Nanobody variants against a MerR family regulator

The starting design is a 120-residue nanobody that sits across a loop and the neighboring helices of a MerR family transcriptional regulator from Myxococcia. All structures and binding effects here are predictions from modelled interfaces, and none is measured. Residues are numbered sequentially along each chain, not by an antibody scheme.

Target: MTRRSVRTSEVLVFLGAREETAFFRRLREEGLFEGAELAPEEAEELRLAKLLMEELGVNAEGVDVALHLRRRLFALEQRARALADALERERKKR

Starting design: QVQLQESGGGLVQAGGSLRLSCAASGSTSRIRSFGWYRQAPGKEREQVAGINRFGFTDYADSVKGRFTISRDNDTVYLQMNSLKPEDTAVYYCAASRSLLIYGLGRFSYWGQGTQVTVSS

Co-folded model of the target and the binder:
């Protein structure tokens, strides 16, 4: 219920781009950012994608790999935190 | 250009198992990930599991330890063990050209769904 989403076009304008911009077309061809709206974490991913492509010369396929790995890292960090919290709760019960 | 066909749904008692299959056909060479989603009546569709071409998998917390996604070429499976009545839903196979497997509406290709009903 607390998730905010924004239109993809509005995020692009904020980034100084449009849906027709070359980097974004290449991302869409790779199956990325196809929705009309983006969650906050997706808007950050689009910002990072633009930076990677335009400033570091990463192609859309490489962005796909990078974003996949980034999401996996965050998921693993969340699991590690949850396990640590669960173990602490069990320790306190004893 | 890509067609997905689910099979293996049905009625099963709580505690039982089912194996869903999803056959992908058509222009599948660019498909880099698959996912299973489910939707119960009156609820939003939710991601259940994902797998990509590198073999990474991910699962919703509600099914971890009970469900296993796997892939053999263009066929994707969902092994569902220890089924509960709350697992009752239409299950959809989905596919994407991207490697992202835990995504917010990222899949471009969808199957028609298969009903899974778990009775108590």
């Amino acid at each position: 219920m607390t998730r905010r989403s924004v239109r993809t076009s509005e995020v692009l304008v904020f980034l100084g781009a449009r849906e027709e911009t070359a980097f974004f077309r290449r991302l869409r061809e790779e199956g990325l950012f196809e929705g009309a709206e983006l969650a906050p974490e997706e808007a950050e991913e689009l910002r990072l994608a633009k930076l990677l492509m335009e400033e570091l010369g990463v192609n859309a396929e490489g962005v796909d790999v990078a974003l996949h790995l980034r999401r996996r890292l965050f998921a693993l960090e969340q699991r590690a935190r949850a396990l640590a919290d669960a173990l602490e709760r069990e320790r306190k019960k004893r | 250009q890509v067609q997905l066909q689910e099979s293996g749904g049905g009625l099963v008692q709580a505690g039982g198992s089912l194996r869903l299959s999803c056959a992908a056909s058509g222009s599948t060479s660019r498909i880099r990930s698959f996912g299973w989603y489910r939707q119960a009546p009156g609820k939003e569709r939710e991601q259940v599991a994902g797998i990509n071409r590198f073999g990474f998998t991910d699962y919703a917390d509600s099914v971890k330890g009970r469900f296993t996604i796997s892939r053999d070429n263009d066929t994707v499976y969902l092994q569902m063990n220890s089924l509960k009545p709350e697992d009752t839903a239409v299950y959809y196979c989905a596919a994407s050209r991207s490697l992202l497997i835990y995504g917010l509406g990222r899949f471009s290709y969808w199957g028609q769904g298969t009903q899974v009903t778990v009775s108590s």

The nanobody's CDR3 makes most of the contact. Its Leu99 and Leu100 lie against target Leu32, Asp64, Val65, Leu67, His68 and Arg71. Its Ser98 hydrogen-bonds to target Asp64, and its Arg97 and Arg106 pair with target Glu34 and Glu42. CDR1 arginines reach target Glu30, while CDR2 meets target His68. This design is the current lead until a variant outperforms it, and every change is made to the lead.

Ser98→Asn + Leu104→Ile, both in CDR3, ranks far worse. In the lead, Ser98 bonds to target Asp64 and Leu104 rests against target Glu42. The variant cannot be placed reliably, so neither change can be singled out.

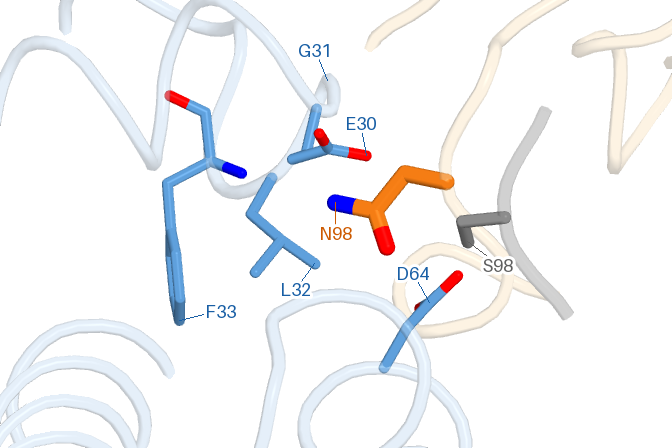
Ser98→Asn near target Leu32 and Asp64, with the old side chain gray, the new one orange and target residues blue. Dashes in these pictures mark polar contacts in a single prediction; the discussion ignores those that don't recur across predictions.

Phe56→Lys + Ser98→Ile + Leu104→Arg is far less likely to bind, by the model. It removes a CDR2 ring from target His68 and the hydroxyl that bonds to target Asp64, and again the placement is uncertain. Position 98 may need a small side chain, though both variants also alter position 104.

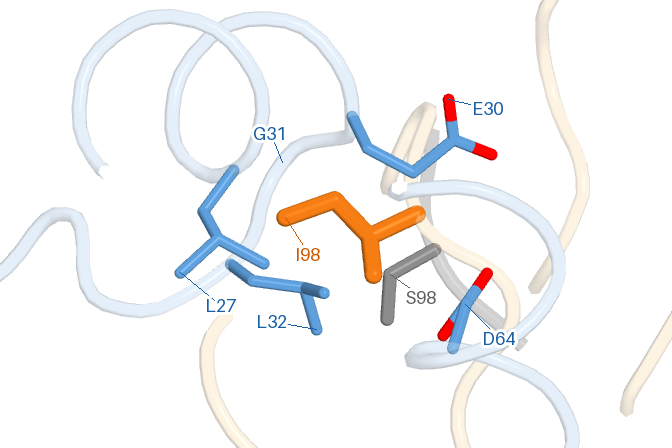
Ser98→Ile, laid onto the lead's pose, near target Leu32 and Asp64.

Arg106→Phe in CDR3 raises predicted affinity and becomes the current lead. The salt bridge to target Glu42 gives way to a ring nestled against target Leu32, Phe33 and Glu42. The nanobody backbone at 104 and 105 also gains hydrogen bonds to target Glu42, Phe33 and Glu34. Covering this partly nonpolar patch appears to be worth more than the charge pair.

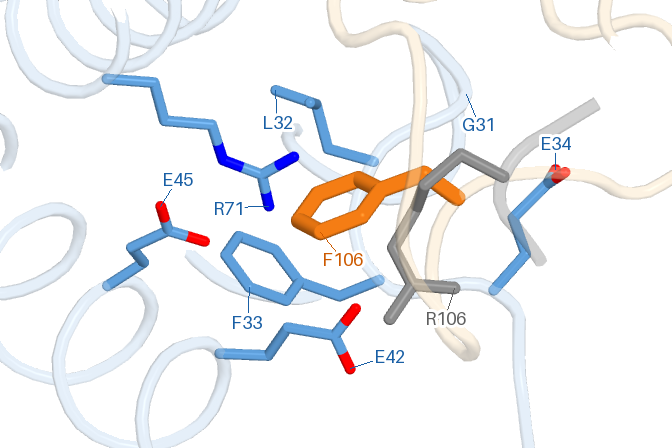
Arg106→Phe among target Leu32, Phe33 and Glu42.

Phe56→Tyr in CDR2 outperforms the lead in silico and is carried forward. Both rings lie against target His68 and Arg72. The hydroxyl may suit these polar surroundings, but no new contact explains the gain.

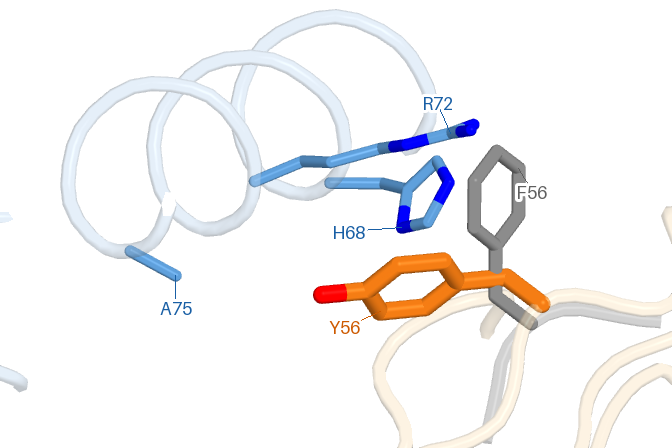
Phe56→Tyr beside target His68 and Arg72.

With Arg30→Lys + Asn52→Gln, predicted affinity falls. In CDR2, Gln52 turns a marginal contact with target His68 into a hydrogen bond. However, CDR1 position 30 loses its salt bridge to target Glu30, and nanobody Leu100 leaves target Leu32. These losses plausibly outweigh the new bond.

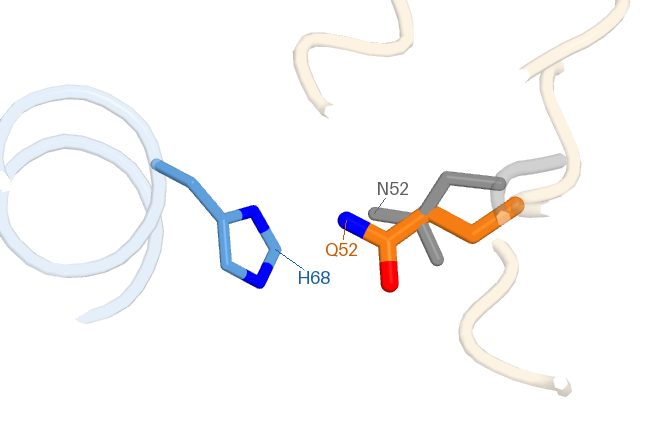
Asn52→Gln beside target His68.

Gly103→Ser in CDR3 ranks worse. Glycine only grazes target Glu42, and serine merely brushes Glu42 and Arg3. The loop may give up flexibility without earning a hydrogen bond.

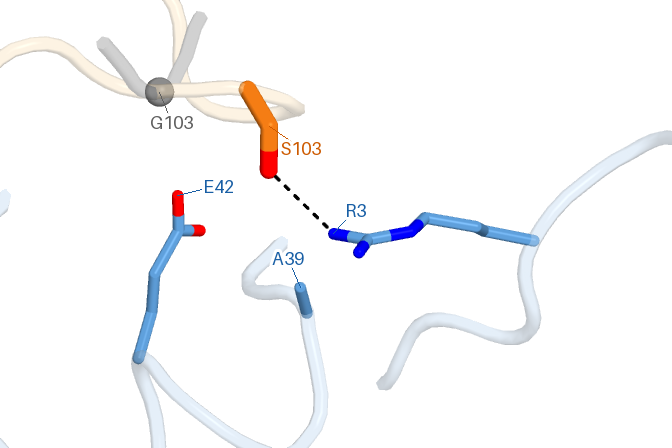
Gly103→Ser near target Arg3 and Glu42.

Ser108→Arg, late in CDR3, is predicted to destabilize the complex. A hydrogen bond to target Glu34 becomes a salt bridge, but nanobody Gly105 loses its backbone bond to that residue and Phe106 comes away from target Glu42. Here the longer side chain seems to unsettle its neighbors.

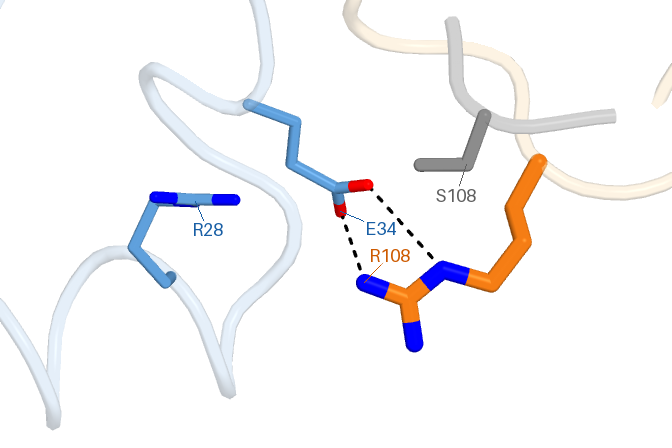
Ser108→Arg near target Arg28 and Glu34.

Tyr56→Ala underperforms in silico. Alanine hardly reaches target His68 and Arg72, and a new backbone bond from nanobody Thr57 to Arg72 apparently cannot make up for the missing ring.

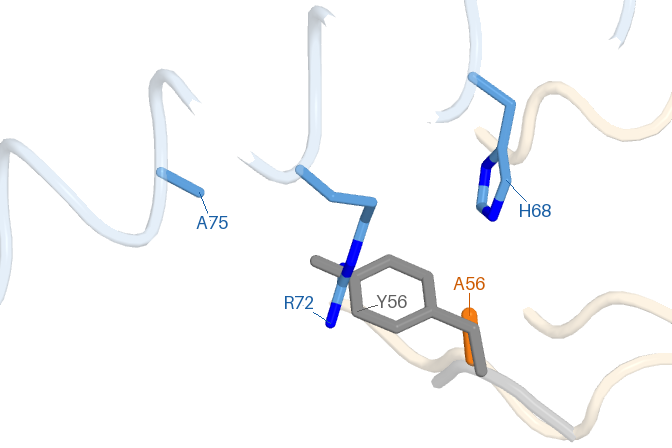
Tyr56→Ala beside target His68 and Arg72.

Tyr102→Gly in CDR3 lowers predicted affinity. The backbone hydrogen bond to target Arg71 survives, so the likely cost is the ring that lay against that arginine.

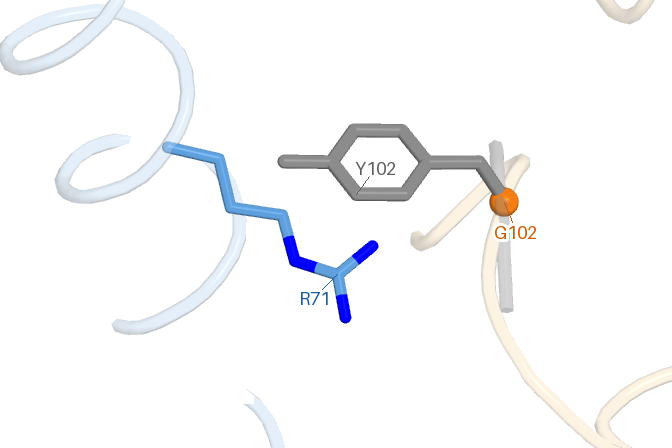
Tyr102→Gly next to target Arg71.

Tyr102→Trp + Phe106→Leu ranks about level with the lead and is not kept. Trp102 retains only the backbone bond to target Arg71. Leu106 leaves the target's Leu32 and Phe33 patch, and nanobody Gly105 loses its bond to target Glu34. The contacts do not explain why these losses cost so little.

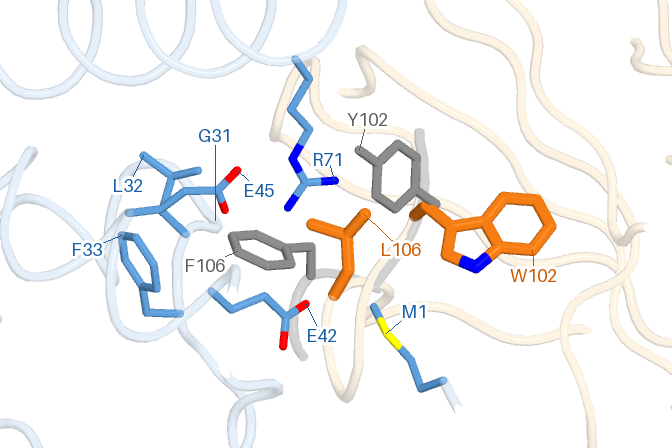
Phe106→Leu and Tyr102→Trp near target Leu32, Phe33, Glu42 and Arg71.

Phe54→Trp + Gly105→Ser is predicted to stabilize the complex and becomes the lead. In CDR2, Phe54 lay against target His68, whereas Trp54 finds no lasting partner. In CDR3, Ser105 keeps the backbone bonds to target Glu34 and Gly35 and adds a hydrogen bond to Glu42. That makes serine the more plausible contributor, although it is not tested alone.

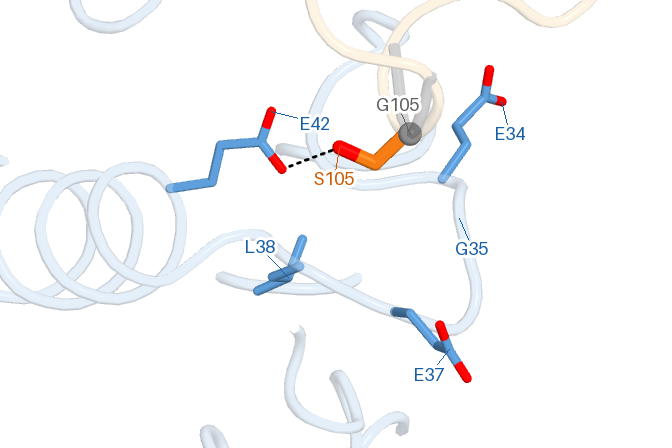
Gly105→Ser near target Glu34, Gly35 and Glu42.

Asn52→Leu + Ser108→Asn ranks far worse. In the lead, these positions hydrogen-bond to target His68 and Glu34, and leucine's side chain cannot form such a bond. No dependable binding arrangement emerges, leaving each change's share unknown.

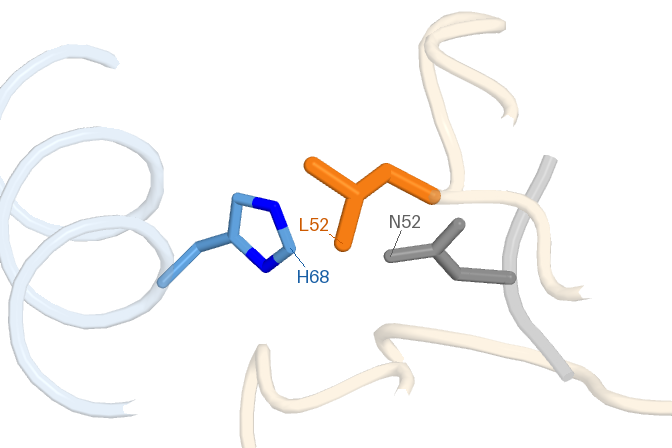
Asn52→Leu beside target His68.

Arg32→Lys + Ser108→Arg outperforms the lead in silico, and both changes stay. Lys32 in CDR1 preserves the salt bridges to target Glu30 and Asp64, while Arg108 lies along target Glu34 and pairs with its charge. Nanobody Arg30 gains a bond to the backbone of target Glu29, Trp54 reaches target Leu69, and Ser98 trades its Asp64 bond for contact with target Leu32. Arg108 ranked worse on an earlier lead, so its value seems to depend on the residues around it.

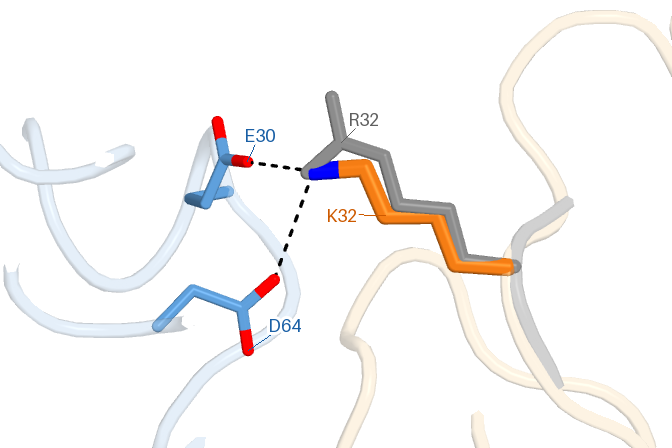
Arg32→Lys near target Glu30 and Asp64.

Phe106→Arg + Arg108→Ser restores two starting residues, and predicted affinity falls sharply. Arg106 pairs with target Glu42 and Glu45, but it leaves the nonpolar patch and sits close to the like charge of target Arg71. Nanobody Leu100 and Tyr102 lose contacts with Arg71, and position 108 returns to a plain hydrogen bond with target Glu34. Ser98 regains its bond to target Asp64, apparently too little to compensate.

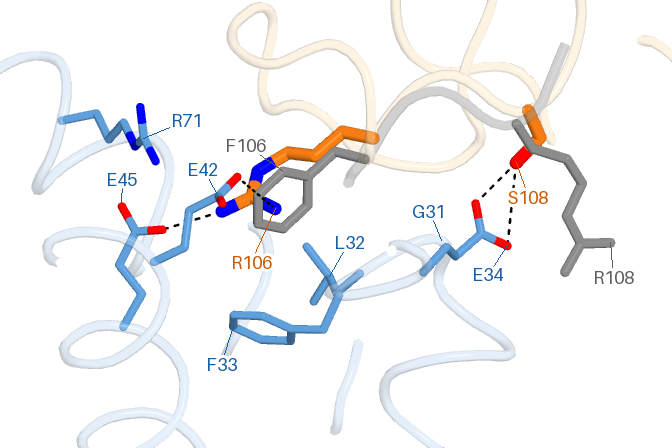
Phe106→Arg and Arg108→Ser near target Phe33, Glu34, Glu42, Glu45 and Arg71.

Tyr102→Gly + Gly103→Ser + Leu104→Glu ranks better and takes over as lead. Gly102 nearly lets go of target Arg71, but Ser103, at a position that only grazed the target, now hydrogen-bonds to Arg71 and Glu42. Position 104 has no persistent contact before or after. Nanobody Ser98 recovers its bond to target Asp64 and meets Gly31, while Ser105 loses its backbone bonds to the target loop. The first two changes each ranked worse alone on an earlier lead, suggesting that this stretch rearranges as a unit.

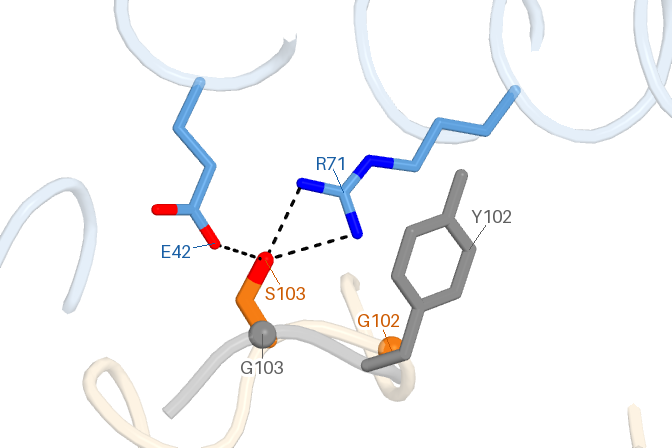
Gly103→Ser and Tyr102→Gly near target Glu42 and Arg71.

Phe106→Thr + Arg108→Val makes binding far less likely, by the model. Threonine leaves target Leu32, Phe33 and Glu42 and only skims Gly31. Valine touches target Glu34 but cannot pair with its charge. Either loss, or both, could account for the drop.

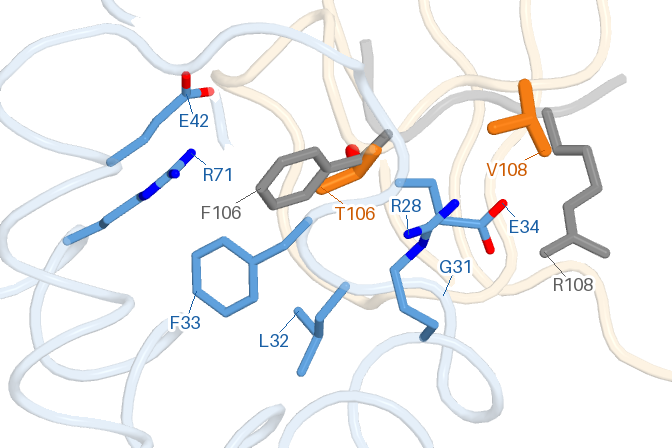
Phe106→Thr and Arg108→Val near target Gly31, Leu32, Phe33 and Glu34.

Phe106→Trp leaves predicted affinity about unchanged, and the lead stands. The larger ring covers the same target Leu32, Phe33 and Glu42. Nanobody Ser98 and Leu100 lose contact with Leu32, while Leu100 gains target Asp64, so the extra bulk seems only to redistribute the packing.

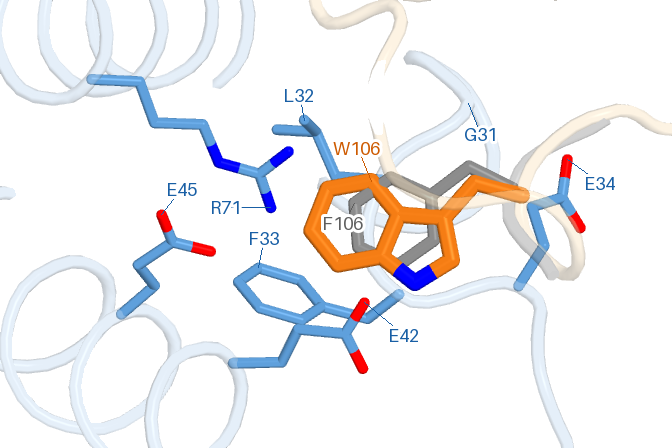
Phe106→Trp among target Leu32, Phe33 and Glu42.

The best design overall carries Arg32→Lys + Phe54→Trp + Phe56→Tyr + Tyr102→Gly + Gly103→Ser + Leu104→Glu + Gly105→Ser + Arg106→Phe + Ser108→Arg. It ranks far better than the start, and its interface is predicted with confidence.

Final design: QVQLQESGGGLVQAGGSLRLSCAASGSTSRIKSFGWYRQAPGKEREQVAGINRWGYTDYADSVKGRFTISRDNDTVYLQMNSLKPEDTAVYYCAASRSLLIGSESFFRYWGQGTQVTVSS

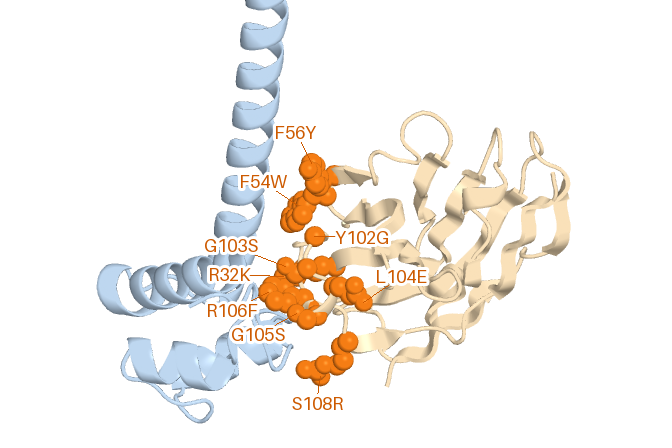
The final complex, with the target pale blue, the nanobody pale orange and side chains that differ from the start as orange spheres.

Against this target, the predictions favor a nonpolar center with polar and positive residues around it. Nanobody Leu99 and Leu100, never varied, cover target Leu32 and the helix from Asp64 to Arg71. Position 106 does best with phenylalanine or tryptophan against target Leu32 and Phe33, although leucine holds level alongside Trp102. Position 56 favors a ring, preferably tyrosine, against target His68 and Arg72. Around these, Ser98, Asn52 and Ser103 hydrogen-bond to target Asp64, His68 and the Glu42 and Arg71 pair, respectively. Positive side chains at nanobody 30, 32 and 108 meet target Glu30, Asp64 and Glu34.

The predictions argue against arginine at 106 and alanine at 56. Larger residues at 98, leucine at 52 and threonine at 106 also warrant caution, though they appear only in combinations. Changes at 102, 103 and 108 are best judged together with the rest of the design, since the same substitution can rank worse in one setting and belong to a better variant in another.